Q: A lone tryptophan ends the target chain, at the site the binder covers. The target is a DUF397 domain-containing protein from Actinomycetes, with this sequence: MDTRSGLTRLTNTGDGGGSGECNQNDCPNVYRTERGTFVIQGAVSGAFAPPGGEGLVEIPESVLREAVRALGW

The starting design is a 77-residue minibinder: NRVEIEEARVRAPDGVYRQVRATVRVNGRRYRLAVELLESPEPDRPVLFRAPLVVAEEDALVLTEVMKRMIRRLLAQ

Modelled complex:
Amino acid sequence: MDTRSGLTRLTNTGDGGGSGECNQNDCPNVYRTERGTFVIQGAVSGAFAPPGGEGLVEIPESVLREAVRALGW
Amino acid sequence: NRVEIEEARVRAPDGVYRQVRATVRVNGRRYRLAVELLESPEPDRPVLFRAPLVVAEEDALVLTEVMKRMIRRLLAQ
């Protein structure tokens, strides 16, 4: 697992990853923090403008489902 | 703590999203969260997360638990 800065990466952990598909640090990912919160790495979405004071982040459904499986949700 | 979770459909320029949204009242603060899945026949549909840019540290785990519930509802549909 990638352990940078106290984060545990939950996604893109495949052993037979596709060549040229994605660099683990450059892909949409979900991480768990040491305190039990989660970090979502994804594109800032331009699908619509979020209200002030909010962020809008996009990841693929497959990445989200991979994280859900790793967490036992 | 008071948590209200509801489901809706939201129209955006790229299509209709299935949305789960929540209002969370905790420690005298109110937060709004949403998670949305594009209703698309294409593989690997986008999921959008909407969240406050500022969250008090003591509220973070409460919001994390609410987001878990929202994600479970979104994916069960």

How do the two fit together?

A: All structures and outcomes here are computed predictions, not measurements. The binder's fourth strand pairs with the target's backbone, hydrogen bonding to target Gly55, Val57 and Ile59. From that strand, Phe49 reaches target Ile40, Ile59 and Leu64. The binder's helix lies across target Gly36, Phe38, Leu64 and that tryptophan, Trp73.

Q: The first edit takes binder arginine 32 to histidine. Is that a predicted gain, a loss or neutral for binding?

A: Neutral in the prediction, so the starting design stays. This third-strand arginine only grazes target Glu54, and histidine does the same, so there seems to be little to lose.

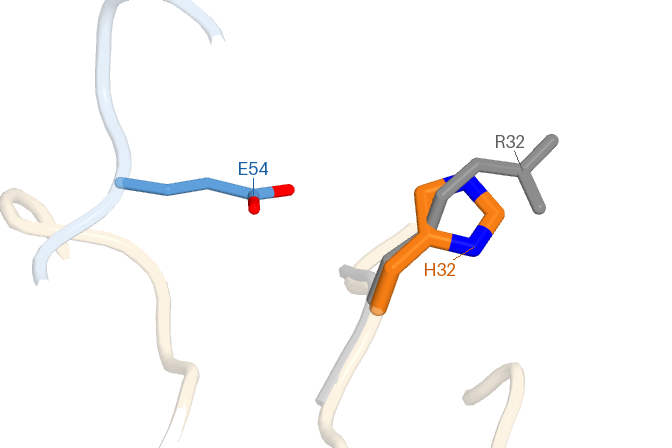
Binder arginine 32 to histidine is shown near target Glu54, with the old side chain gray, the new one orange and the target residue blue. Each close-up shows one of several predicted models, with close polar atoms joined by dashes; some don't hold up in repeat predictions, and the text doesn't count them.

Q: Is phenylalanine 49 to isoleucine predicted to improve on the best design so far?

A: No, it is roughly equal, and Phe49 stays. Isoleucine keeps the backbone hydrogen bond to target Val57 and still meets Ile40, but loses Ile59 and Leu64. This hydrophobic patch apparently tolerates a smaller occupant.

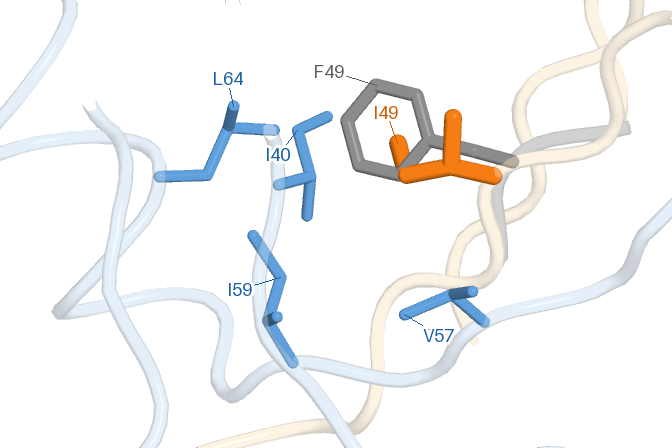
Binder phenylalanine 49 to isoleucine is shown with target Ile40, Val57, Ile59 and Leu64.

Q: Is phenylalanine 49 to methionine expected to bind worse?

A: No, the two are predicted to be comparable, and the edit is set aside. Methionine reaches target Ile40 and Ile59 and keeps the bond to Val57, missing only Leu64. Together with isoleucine, this suggests that an aromatic ring is optional here.

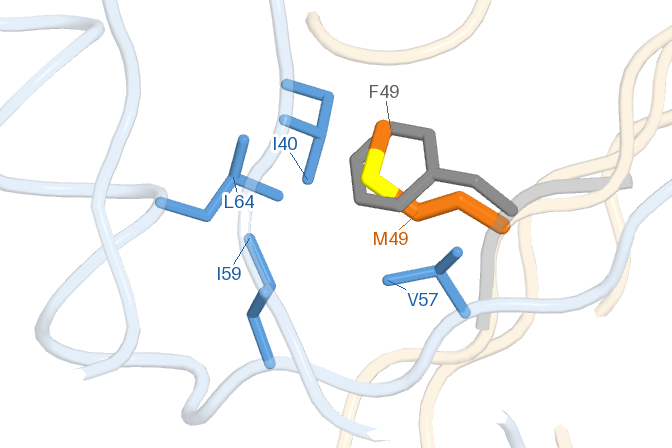
Binder phenylalanine 49 to methionine is shown with target Ile40, Val57, Ile59 and Leu64.

Q: How is arginine 72 to alanine labelled: gain, loss or neutral?

A: Neutral for predicted binding, so Arg72 remains. From the binder's helix, arginine hydrogen bonds to the backbone of target Trp73, while alanine makes no lasting contact. That bond appears to contribute little.

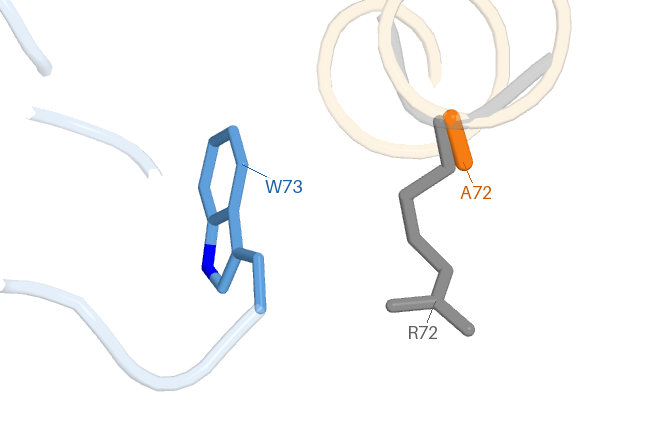
Binder arginine 72 to alanine is shown beside target Trp73.

Q: Does leucine 33 to methionine come out as an improvement?

A: No, it is modelled as about level and is not kept. Neither side chain engages the target from this third-strand position. Binder Arg72 newly leans against target Trp73, without evident benefit.

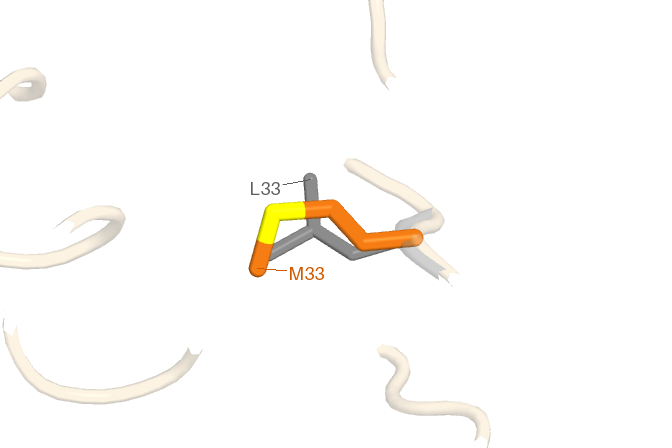
Binder leucine 33 to methionine is shown with no target residue close enough to draw.

Q: Is proline 13 to lysine predicted to bind worse than the best design so far?

A: No, it is predicted to bind better, and it is carried forward. Proline in this binder loop has no persistent contact, whereas lysine rests against target Ala47 and forms a backbone-to-backbone hydrogen bond with it. Binder Ala12 loses touch with target Phe48. Proline lacks an amide hydrogen and restricts the chain, so the gain may owe more to a freed backbone than to lysine's charge.

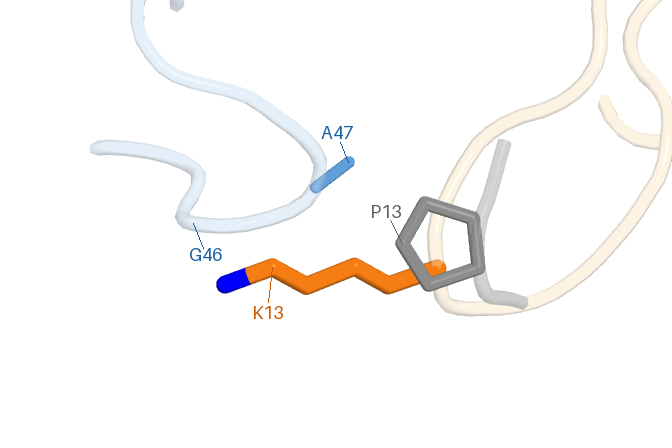
Binder proline 13 to lysine is shown with target Gly46 and Ala47.

Q: Gain, loss or neutral for glutamate 57 to proline?

A: The prediction is neutral, and Glu57 stays. This helix residue forms a salt bridge with target Arg35, which proline merely brushes. Water competes well for charged groups, which may explain why the pair is dispensable.

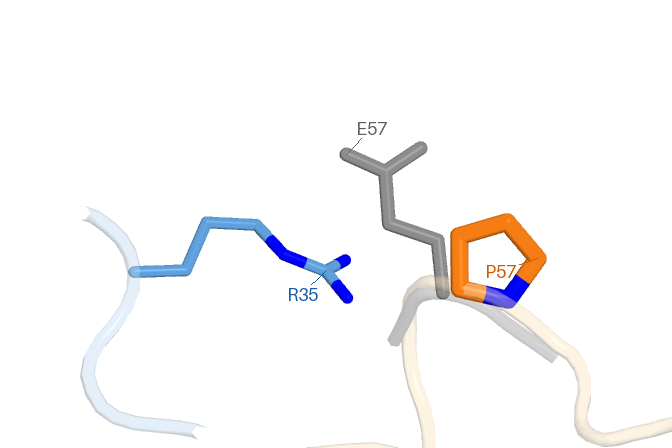
Binder glutamate 57 to proline is shown beside target Arg35.

Q: Is alanine 8 to glycine expected to be an improvement?

A: Yes, a predicted improvement, and Gly8 joins Lys13 in the best design so far. Neither alanine nor glycine holds a contact with the target from this spot in the first strand, so the contacts do not explain the gain.

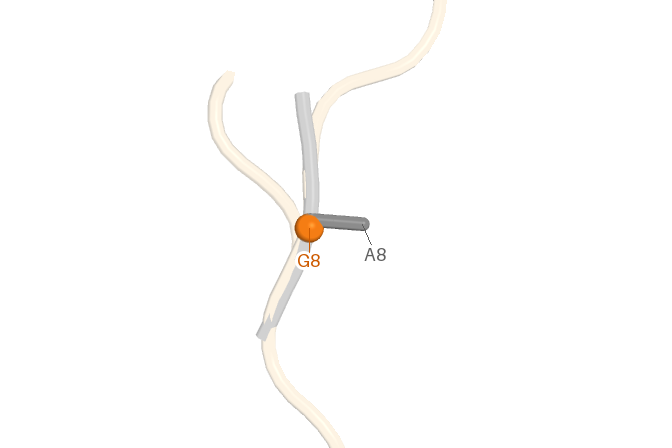
Binder alanine 8 to glycine is shown with no target residue near enough to appear.

Q: Does leucine 61 to serine make modelled binding worse?

A: Yes, it is predicted to be far worse, so Leu61 stays. From the helix, leucine lies against target Gly36, and serine loses that contact. Glycine has no side chain, leaving backbone surface that a large nonpolar neighbour can cover. Serine is probably too short and polar for the job.

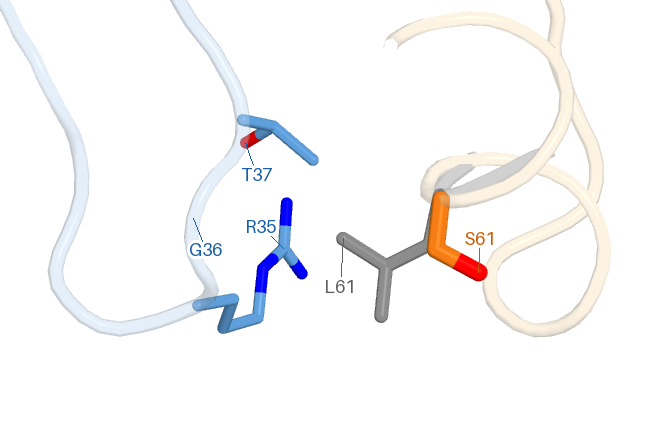
Binder leucine 61 to serine is shown with target Arg35, Gly36 and Thr37.

Q: Which label fits lysine 68 to glutamate: gain, loss or neutral?

A: Neutral, as computed, and the edit is dropped. Both helix side chains lie against target Trp73, suggesting that their carbon segments matter more than their charge. Binder Arg72 meanwhile trades its hydrogen bond to Trp73 for a packing contact.

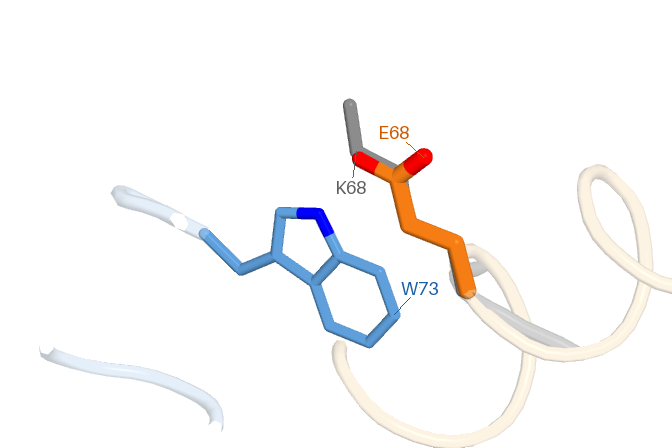
Binder lysine 68 to glutamate is shown beside target Trp73.

Q: Does arginine 50 to histidine improve on the best design so far?

A: No, it is a large predicted step backward and is not kept. In the best design so far, this fourth-strand arginine touches target Phe48 and Leu56 and forms a salt bridge with Glu54. Histidine keeps the nonpolar contacts but loses the bridge, perhaps because its short, stiff side chain cannot reach. Binder Arg72 also loses its bond to target Trp73.

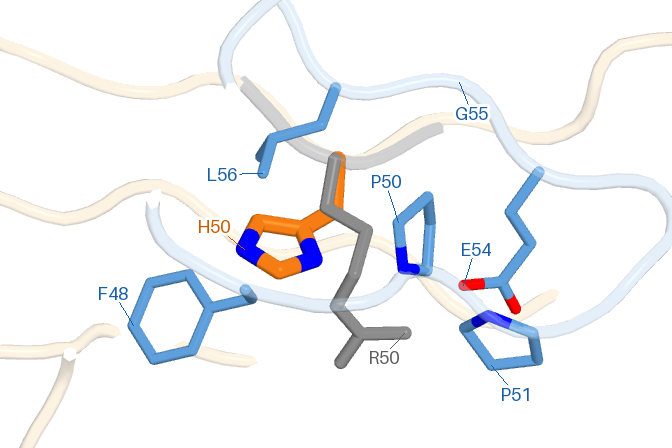
Binder arginine 50 to histidine is shown with target residues including Phe48, Glu54 and Leu56.

Q: Is arginine 50 to isoleucine worse for predicted binding?

A: Yes, much worse in the prediction, and it is discarded. Isoleucine touches target Leu56 and Glu54, but misses Phe48 and offers the glutamate no polar partner, a likely cost. Elsewhere, target Ala47 loses its contact with binder Ala12 and its backbone bond with Lys13, while binder Leu53 gains contact with target Gly55.

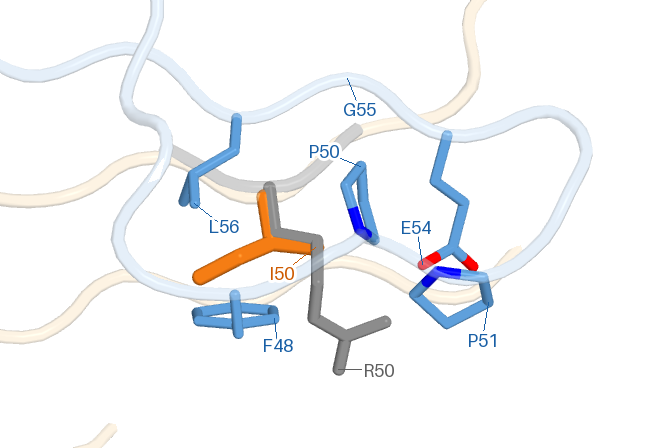
Binder arginine 50 to isoleucine is shown with target residues including Phe48, Glu54 and Leu56.

Q: Is arginine 50 to glutamine a gain, a loss or neutral?

A: A predicted gain, and Gln50 is carried forward. Glutamine keeps target Phe48 and Leu56 and replaces the salt bridge to Glu54 with a hydrogen bond. Binder Tyr17 also comes to rest on target Ala47. The variants at this position suggest that positive charge is unnecessary, provided the side chain both covers the nonpolar pair and bonds to the glutamate.

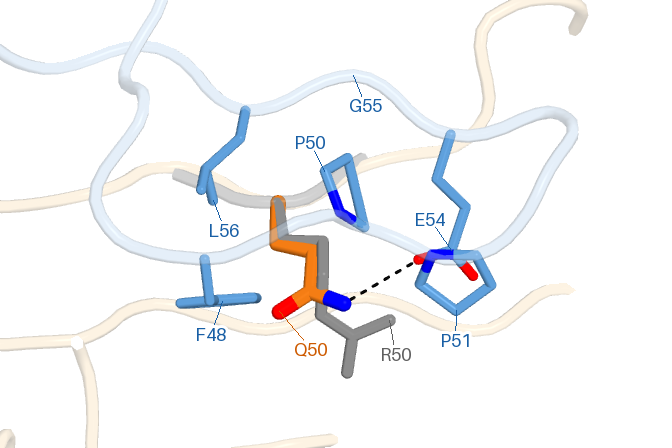
Binder arginine 50 to glutamine is shown with target residues including Phe48, Glu54 and Leu56.

Q: Is lysine 13 to proline, restoring the starting residue, an improvement?

A: No, it is a predicted step backward, so Lys13 stays. Proline gives up the backbone bond to target Ala47 and scarcely reaches that residue. Binder Ala12, which by now touches target Phe48 again, loses that contact. The reversal supports the idea that this loop's backbone bond matters.

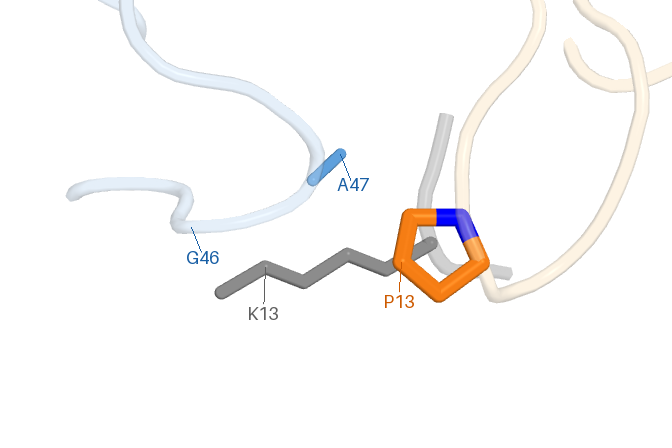
Binder lysine 13 to proline is shown with target Gly46 and Ala47.

Q: Is tyrosine 17 to alanine expected to bind worse?

A: Yes, predicted binding is far worse, and Tyr17 is retained. This second-strand tyrosine lies against target Ala47, which alanine cannot match. Binder Ala12 also parts from target Ala47 and Phe48, and Lys13 loses its backbone bond, although binder Leu53 picks up target Gly55. The ring may brace the neighbouring loop against the target.

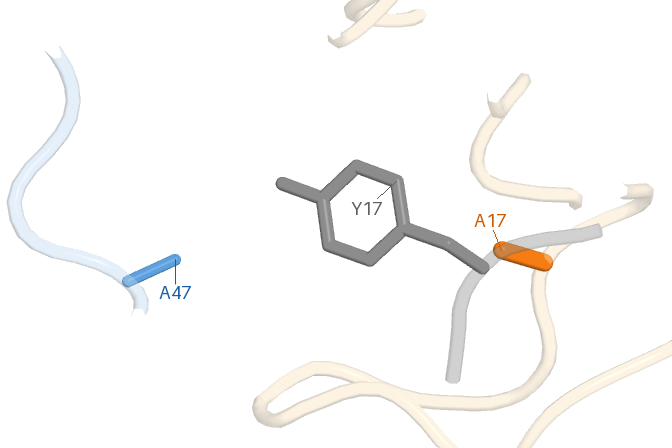
Binder tyrosine 17 to alanine is shown beside target Ala47.

Q: Does proline 46 to isoleucine count as a gain, a loss or neutral?

A: Neutral by prediction, so Pro46 stays. Either residue sits against target Glu58 from the fourth strand. Binder Asp44 and Arg45 add contacts with target Pro60 and Glu61 respectively, but Asp44 also nears the like charge of Glu61, which may cancel any benefit.

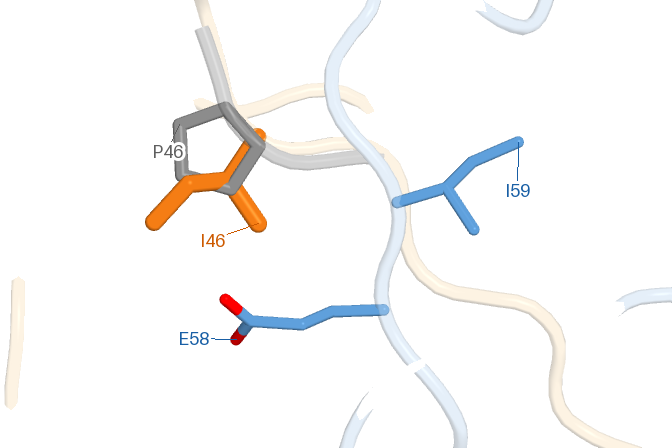
Binder proline 46 to isoleucine is shown with target Glu58 and Ile59.

Q: Which design is best overall?

A: The one combining alanine 8 to glycine, proline 13 to lysine and arginine 50 to glutamine. It is predicted to bind far better than the start, with a confidently modelled interface. Its sequence is: NRVEIEEGRVRAKDGVYRQVRATVRVNGRRYRLAVELLESPEPDRPVLFQAPLVVAEEDALVLTEVMKRMIRRLLAQ

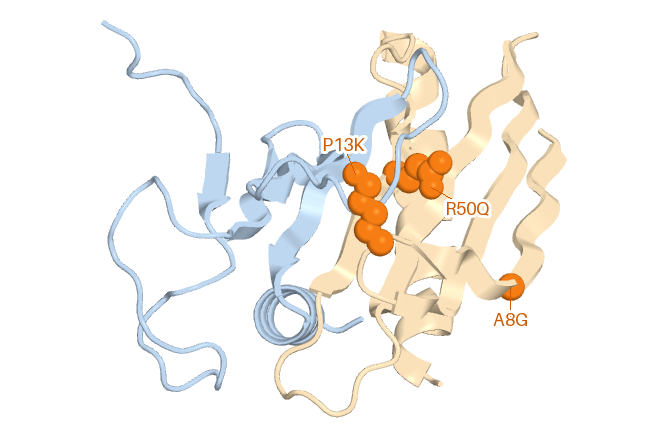
The whole final complex is shown with the target pale blue, the binder pale orange and the side chains that differ from the start as orange spheres.

Q: What does this target want from a binder?

A: The predictions favor a strand paired with the backbone of target Gly55, Val57 and Ile59, with a helix alongside. At binder position 49, the nonpolar phenylalanine, isoleucine and methionine all serve. At position 50 they favor a flexible side chain with a polar tip, best of those tried being glutamine, which covers target Phe48 and Leu56 while bonding to Glu54.

They also favor leucine's nonpolar bulk at binder position 61 over target Gly36. Around target Ala47, they favor tyrosine at binder position 17 and a residue at 13, such as lysine, that permits a backbone hydrogen bond. Glycine at 8 helps for reasons the contacts leave open. The charges at binder positions 32, 57, 68 and 72 seem to matter little when edited singly, though Arg32 does form a salt bridge with target Glu54 in the final design.

The choices the predictions argue against are proline at 13, histidine or isoleucine at 50, and shrinking binder Tyr17 to alanine or Leu61 to serine.